The target is a TIGR02646 family protein from Pelodictyon phaeoclathratiforme.

Target sequence: MIPITKTTEPQSLQHYRLQQGAVFDGQNFTPVKQDIRVQLVAEQGYLCAYCMGRIEPDDRNMKVEHWHSRKKYPEQQLNYANLLGCCCGNEGFPDALAHCDTKKRDDDLLFNPAEPGHHSRLKIRYEFNGTIKSDDALFDCQLNEILNLQ

Starting binder sequence: MEDFEEFAEAIEETLKNSEDLLKEDNFYFFDLKNGDSLIEVYVGAINGQVVLKLKYVDEDGKLKIVAKTYSKENPEETEKEFYELVEEVFEKYF

Predicted complex (target, then binder):
Amino acid sequence: MIPITKTTEPQSLQHYRLQQGAVFDGQNFTPVKQDIRVQLVAEQGYLCAYCMGRIEPDDRNMKVEHWHSRKKYPEQQLNYANLLGCCCGNEGFPDALAHCDTKKRDDDLLFNPAEPGHHSRLKIRYEFNGTIKSDDALFDCQLNEILNLQ
Amino acid sequence: MEDFEEFAEAIEETLKNSEDLLKEDNFYFFDLKNGDSLIEVYVGAINGQVVLKLKYVDEDGKLKIVAKTYSKENPEETEKEFYELVEEVFEKYF
């Protein structure tokens, strides 16, 4: 997990919000979602926002993550600043193997890697044995329990 | 890719051209496979930083990721530590 700098949202997303009944994955959203995938993948360097696993801009090789879930924060569902590119996190395998967005679901995280005010608080360390840690004790717990990254 | 020396040379050549990576925010993935064993290395640039990522599966079948970044200071130490880790993982699992 590294700091992400958000870029200007796709114009198609801006225009989509003007449509009557606009919701994420709603009517006429398919081409807009593809523009979102392309932009997220580019601004993230083809790396998952959480695990840094490889992502590609298509529905088989990534998921569009809502950092604040659509269920709890429906008003943020079309907010580009709330959107992250994530790996599929072993989707389709047992839940014990699920990670990143697939494990997180509707749970909240303390820090957003794409929020500038959070960048100094992430404090991610990679141990030489490949273990991911945070110097923030609460977020370190979330890396394990919400994201399954330890 | 199947040969560790080829794999290591490809990574080294990419890092020799790190100025080009930083200019374009470019990136490369390198994979080394032997049956069920996999090492994946990412070399790229994001927002003025070189990003080195190693991904492998340990003896318990768990996915491990190590990342190192540097922007403009002594890159040789960071690169050396990364190469040593890649080699250690190769020797242990291949």
């Amino acid at each position: 997990m590294i700091p992400i700098t958000k870029t200007t949202e796709p114009q198609s997303l801006q225009h989509y919000r003007l449509q009557q009944g606009a919701v994420f994955d709603g009517q006429n959203f398919t081409p807009v979602k593809q523009d979102i995938r392309v932009q997220l993948v580019a601004e993230q360097g083809y790396l998952c926002a959480y695990c840094m696993g490889r992502i590609e801009p298509d529905d088989r090789n990534m998921k569009v993550e809502h950092w604040h879930s659509r269920k709890k924060y429906p008003e943020q569902q079309l907010n580009y600043a709330n959107l992250l590119g994530c790996c599929c996190g072993n989707e389709g395998f047992p839940d014990a193997l699920a990670h990143c967005d697939t494990k997180k679901r509707d749970d909240d995280l303390l820090f957003n890697p794409a929020e500038p005010g959070h960048h100094s608080r992430l404090k991610i360390r990679y141990e030489f044995n490949g273990t991911i840690k945070s110097d923030d004790a609460l977020f370190d717990c979330q890396l394990n329990e919400i994201l399954n990254l330890q | 890719m199947e040969d560790f020396e080829e794999f290591a040379e490809a990574i080294e050549e990419t890092l020799k051209n790190s100025e080009d990576l930083l200019k374009e925010d470019n990136f490369y993935f390198f994979d080394l496979k032997n049956g069920d064993s996999l090492i994946e290395v990412y070399v790229g640039a994001i927002n003025g930083q070189v990003v080195l990522k190693l991904k492998y599966v340990d003896e318990d079948g768990k996915l491990k990721i190590v990342a190192k970044t540097y922007s403009k200071e002594n890159p040789e130490e960071t690169e050396k530590e990364f190469y040593e880790l890649v080699e250690e993982v190769f020797e242990k699992y291949f």

All structures and binding outcomes here are computed, and none has been measured.

Step 1 makes the binder mutation p.Phe29Ile, which comes out behind in the prediction. From the binder's first strand, Phe29 packs against target Tyr46, Leu47 and Arg54. With isoleucine, no reliable pose emerges, suggesting that this loop needs a broad aromatic face and that hydrophobicity alone is insufficient.

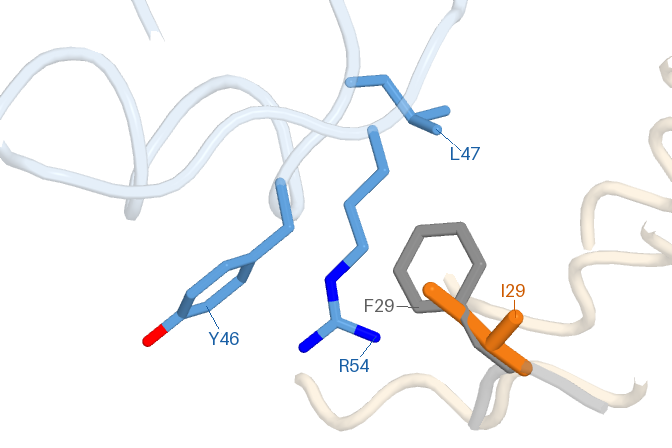
The site of p.Phe29Ile, with the old side chain gray, the new one orange, and target Tyr46, Leu47 and Arg54 blue. Throughout, dashed lines are the polar contacts of just the one model drawn; the description keeps to bonds found in a majority of the models.

In step 2, p.Tyr42Phe + p.Val51Thr + p.Lys64Asp falls far behind. In the parent sequence, Tyr42 hydrogen-bonds to the backbone of target Gly45 and covers Leu47, while Val51 meets target Ile2 and Lys64 meets target Gly130. The variant cannot be placed confidently, and the lost hydroxyl, added polarity and reversed charge are all suspects.

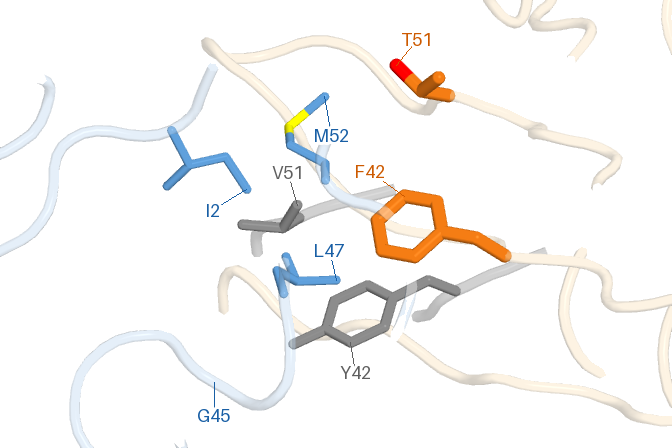
The p.Tyr42Phe and p.Val51Thr sites near target Ile2, Gly45, Leu47 and Met52.

Step 3, p.Glu24Ala + p.Phe27Val + p.Gly44Ala + p.Thr78Val, comes out behind. Of these residues, only Phe27 steadily touches the target, at Tyr46. Losing its ring may explain the uncertain pose, though the other mutations could matter too.

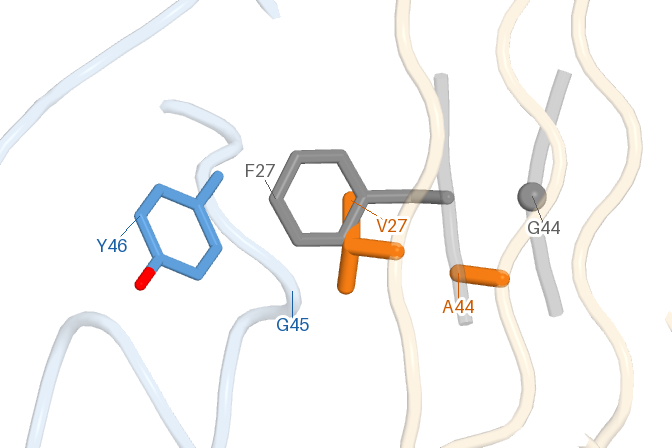
The p.Phe27Val and p.Gly44Ala sites beside target Gly45 and Tyr46.

The prediction puts step 4, p.Tyr42Pro + p.Lys64Arg + p.Ile65Gly + p.Ala67Leu, far behind. Besides altering positions 42 and 64, it replaces Ile65, which rests on target Cys51 and Tyr126, and Ala67, which rests on target Met52 and Tyr126. No dependable pose remains. Proline and glycine both tend to destabilize strands, so the binder's sheet may suffer.

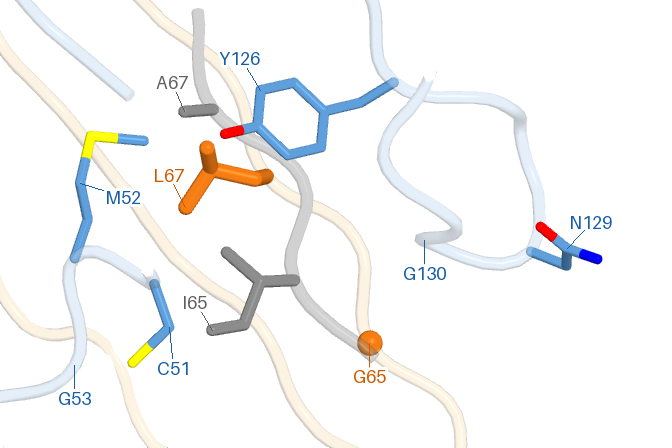
The p.Ile65Gly and p.Ala67Leu sites near target Cys51, Met52 and Tyr126.

Step 5 tries p.Ala67Glu + p.Glu81Trp + p.Glu88Thr and lands far behind, without a settled pose. The original glutamates, on the second helix, only graze target Phe128. A charge replacing Ala67 against target Met52 and Tyr126 is a plausible cause, but is not tested alone.

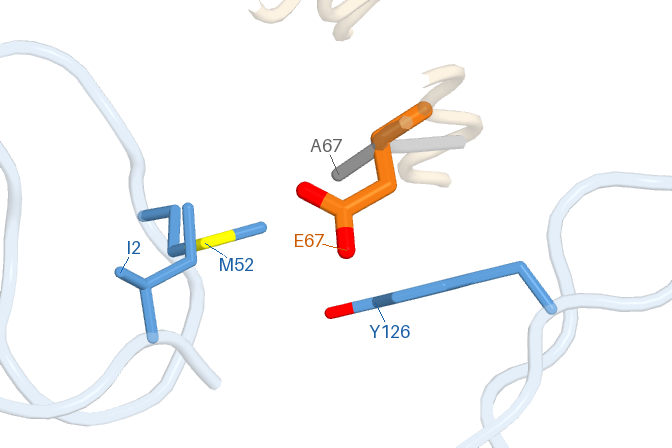
The p.Ala67Glu site with target Ile2, Met52 and Tyr126.

With p.Asn47Thr + p.Lys53Glu + p.Ala67Arg + p.Glu88Asp, step 6 also comes out far behind. Asn47 normally hydrogen-bonds to target Thr5, and Lys53 to the backbone of target Met52. Glutamate cannot replace lysine as a donor, and arginine may crowd position 67. Either could contribute to the unresolved pose.

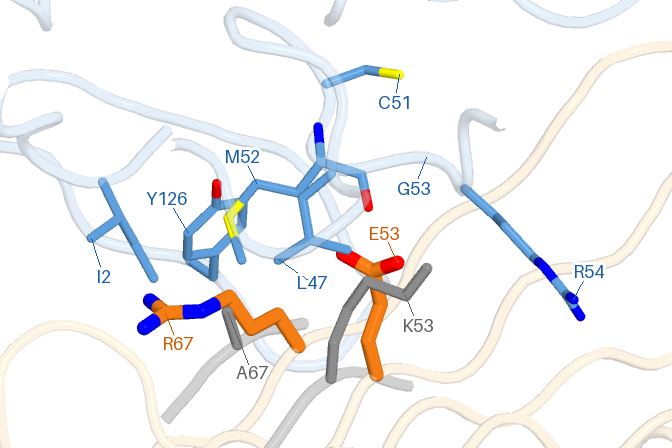
The p.Ala67Arg and p.Lys53Glu sites near target Met52, Arg54 and Tyr126.

Step 7, p.Lys53Phe, comes out behind. The ring keeps lysine's packing on target Met52 and reaches Tyr126, but the hydrogen bond to the Met52 backbone disappears. Extra nonpolar contact apparently does not replace a donor here.

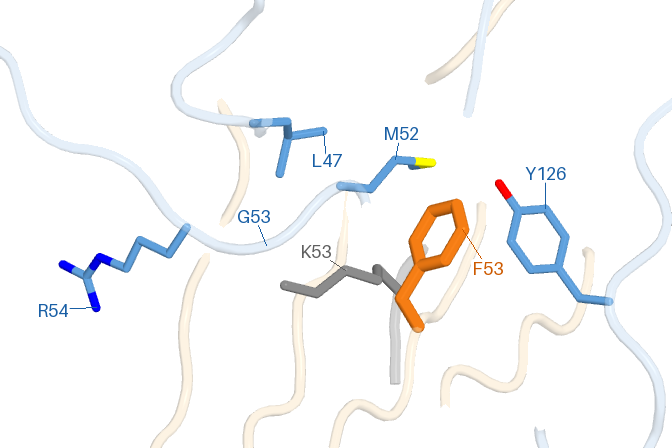
The p.Lys53Phe site beside target Met52 and Tyr126.

In step 8, p.Tyr42Phe + p.Val51Ser + p.Ile65Phe + p.Glu88Pro trails the parent sequence and gives no trustworthy pose. It removes the hydroxyl that binds target Gly45, weakens the nonpolar surface facing target Ile2, adds bulk near target Cys51 and puts proline in a helix. These effects cannot be separated.

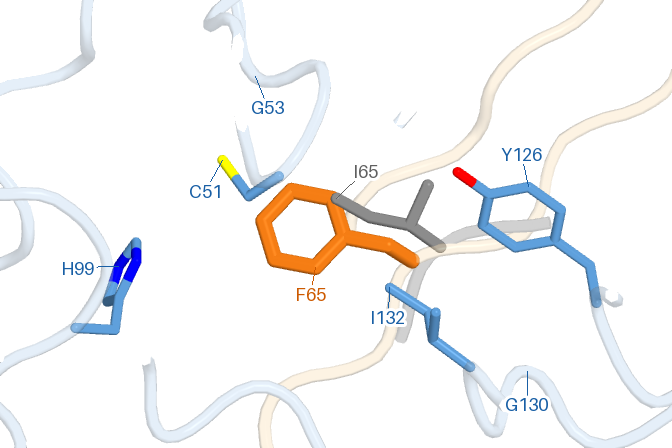
The p.Ile65Phe variant laid onto the earlier pose, near target Cys51, His99 and Tyr126.

Step 9 tests p.Ile65Phe alone, and it finishes far behind. Isoleucine's packing on target Cys51 and Tyr126 gives way to an uncertain pose, perhaps because the ring fits this space poorly. The contacts do not explain why step 8, with the same mutation, loses less.

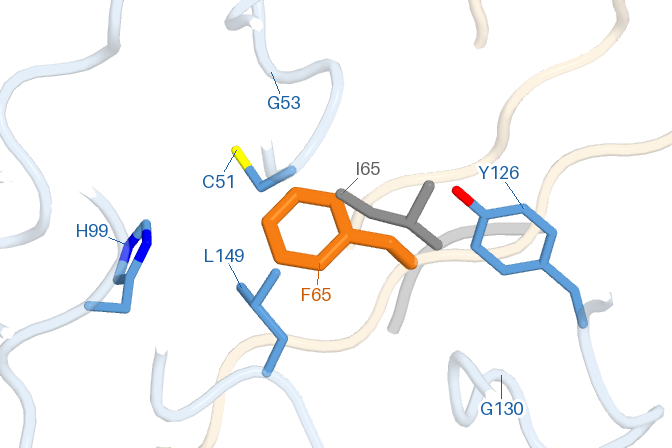
The p.Ile65Phe site among target Cys51, His99, Tyr126 and Gly130.

Step 10, p.Leu22Phe + p.Glu24Ala + p.Gln49Leu + p.Val66Tyr, comes out ahead in the prediction. The first helix joins the interface, with Phe22 on target Tyr46 and Arg54, and Ala24 on Tyr46. Where Val66 touches target Gly130, Tyr66 reaches Phe128. Leu49 makes no steady contact. Binder Asp31 gains a salt bridge to target Arg54, while Asn47 loses its bond to target Thr5. Broader aromatic packing may help, though no mutation earns individual credit. This becomes the parent sequence.

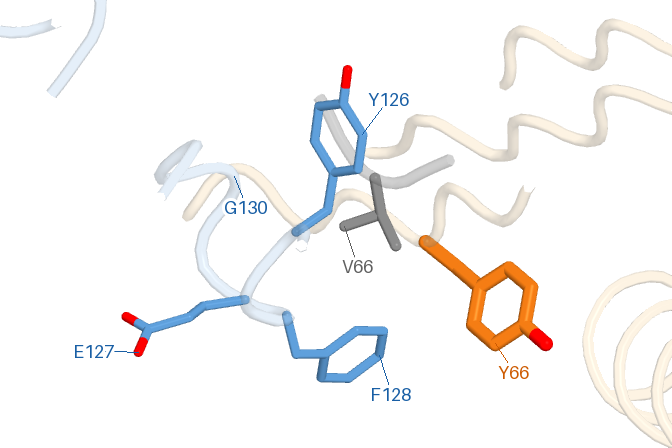
The p.Val66Tyr site near target Tyr126, Glu127, Phe128 and Gly130.

For step 11, p.Ala24Asn + p.Tyr42Asn + p.Ile65Thr comes out behind. Asn24 only brushes target Tyr46, and Asn42 binds the backbone of target Met52, giving up tyrosine's hold on Gly45 and Leu47. Position 65, lightly engaged in this parent, stays so. The binder shifts and Phe27 leaves target Tyr46, suggesting that the polar replacements anchor this loop less well.

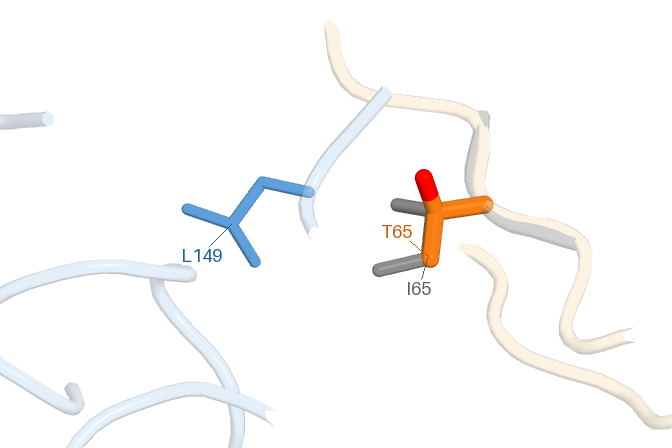
The p.Ile65Thr site near target Leu149, with the old binder laid onto the new pose.

Step 12, p.Ile46Arg, falls behind as well. Ile46 lies against target Glu43 and Gln44, whereas arginine meets Ile2, Gly45 and Leu47. In the shifted pose, Phe22 loses target Tyr46 and Arg54, and Phe29 loses target Leu47. The new contacts seem not to repay that lost aromatic packing.

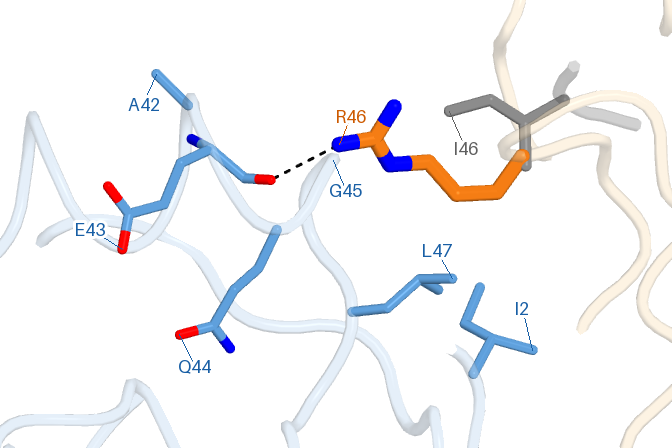
The p.Ile46Arg site near target Ile2, Gln44, Gly45 and Leu47, with the old binder laid onto the new pose.

The prediction places step 13, p.Tyr42Phe + p.Lys53Arg + p.Lys64Arg, behind. Phe42 keeps target Leu47 but cannot hydrogen-bond to Gly45. Arg53 binds the backbone of target Cys51 instead of Met52, and position 64 still has no steady partner. The pose moves, gaining bonds from Lys55 to target Asn90 and His99 but again costing Phe22 and Phe29 packing. The missing hydroxyl may permit this drift.

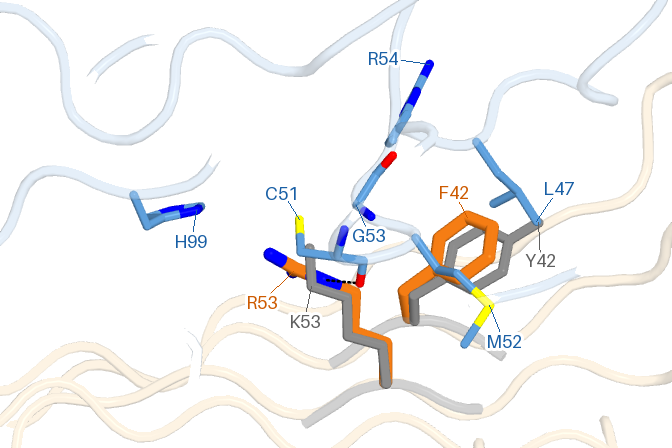
The p.Lys53Arg and p.Tyr42Phe sites near target Leu47, Cys51 and Met52, with the old binder laid onto the new pose.

Step 14, p.Phe29Asn, comes out behind. Asparagine holds none of the ring's contacts with target Tyr46, Leu47 and Arg54, and Phe22's packing and Asp31's salt bridge also vanish. Phe29 thus appears to support its neighbors' contacts too.

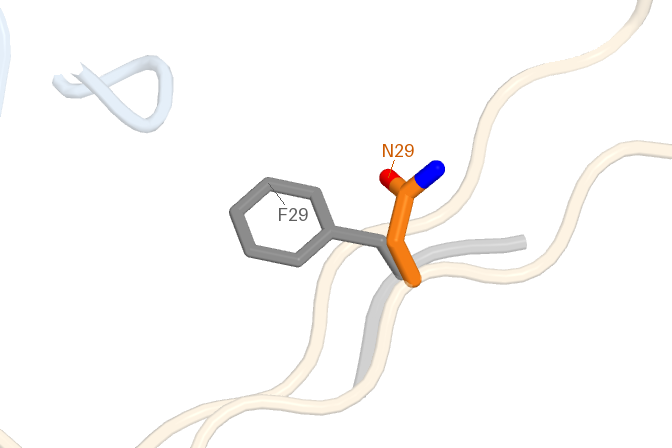
The p.Phe29Asn site, with the old binder laid onto the new pose and no target residue close enough to draw.

In step 15, p.Lys64Arg on its own comes out ahead. Lysine has no steady contact in this parent, but arginine packs on target Gly130 and hydrogen-bonds to Thr131, while binder Lys62 gains a bond to the backbone of target Gln150. Arginine's longer reach and broad donor group probably suit this loop, a benefit that companion mutations may mask in steps 4 and 13. The mutation joins the parent sequence.

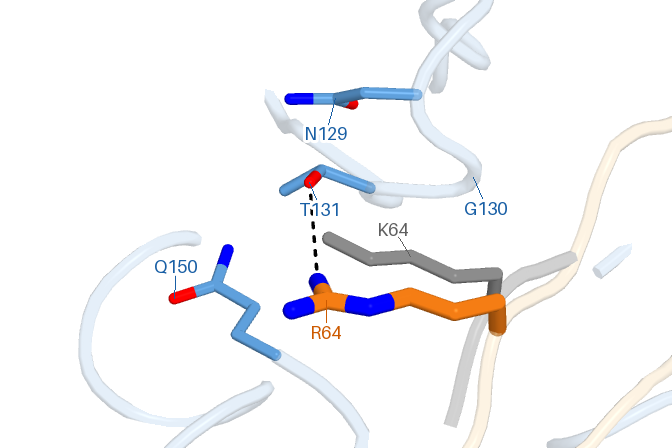
The p.Lys64Arg site near target Gly130, Thr131 and Gln150, with the old binder laid onto the new pose.

Step 16, p.Lys53Arg + p.Lys55His + p.Lys68Leu, moves ahead in the prediction, and its mutations are kept. Arg53, now with Tyr42 intact, preserves lysine's packing and backbone bond at target Met52. His55 trades contact with target Gly53 for packing and a backbone bond at Cys51. Leu68 stays off the target. Binder Leu63 also reaches target Cys51, Lys62 bonds to target Asn148, and Arg64 to the target Gln150 backbone. These gains seem to outweigh losing Phe22's packing and a salt bridge from binder Asp20 to target Arg54, although no mutation is isolated.

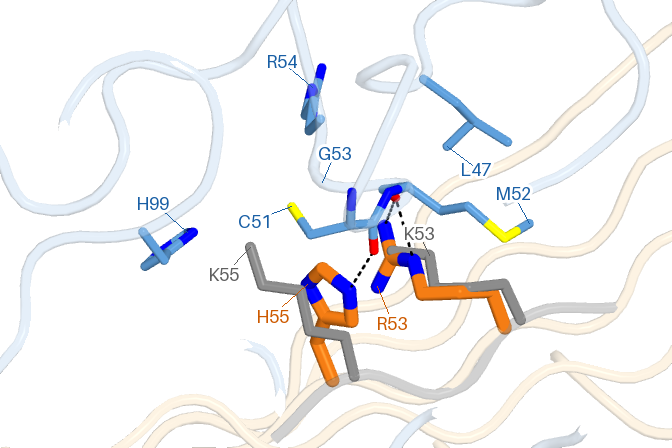
The p.Lys53Arg and p.Lys55His sites near target Cys51, Met52 and Gly53.

This is the best design overall, far ahead of the start and with a confidently predicted interface. It carries p.Leu22Phe + p.Glu24Ala + p.Gln49Leu + p.Lys53Arg + p.Lys55His + p.Lys64Arg + p.Val66Tyr + p.Lys68Leu.

Final binder sequence: MEDFEEFAEAIEETLKNSEDLFKADNFYFFDLKNGDSLIEVYVGAINGLVVLRLHYVDEDGKLRIYALTYSKENPEETEKEFYELVEEVFEKYF

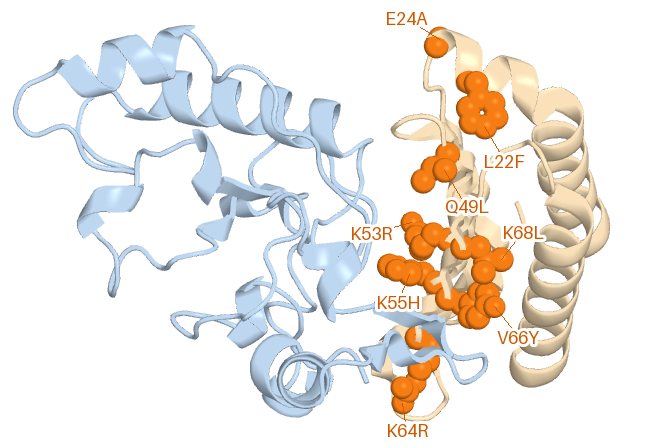
The final complex, with the target pale blue, the binder pale orange and side chains that differ from the start as orange spheres.

Against this target, the predictions favor aromatic cover for the loop around its Tyr46, Leu47 and Arg54, supplied by binder Phe27, Phe29 and Tyr42, whose hydroxyl also binds the target Gly45 backbone. They favor hydrogen-bonding side chains facing the target backbone: Arg53 at Met52, His55 at Cys51, and Lys62 and Arg64 at Gln150. Compact nonpolar Ile65 and Ala67 fit against target Cys51, Met52 and Tyr126, with Ile65 also pairing backbone to backbone with target Gly130. Binder Tyr66, Glu81 and Leu85 surround target Phe128, while Ile46 and Asn47 hold target Ile2 and Thr5.

The predictions disfavor removing the ring at binder position 29 and placing arginine at 46 or phenylalanine at 53 or 65. Replacing Tyr42 or Ala67 also looks unfavorable, though that evidence comes only from combined mutations.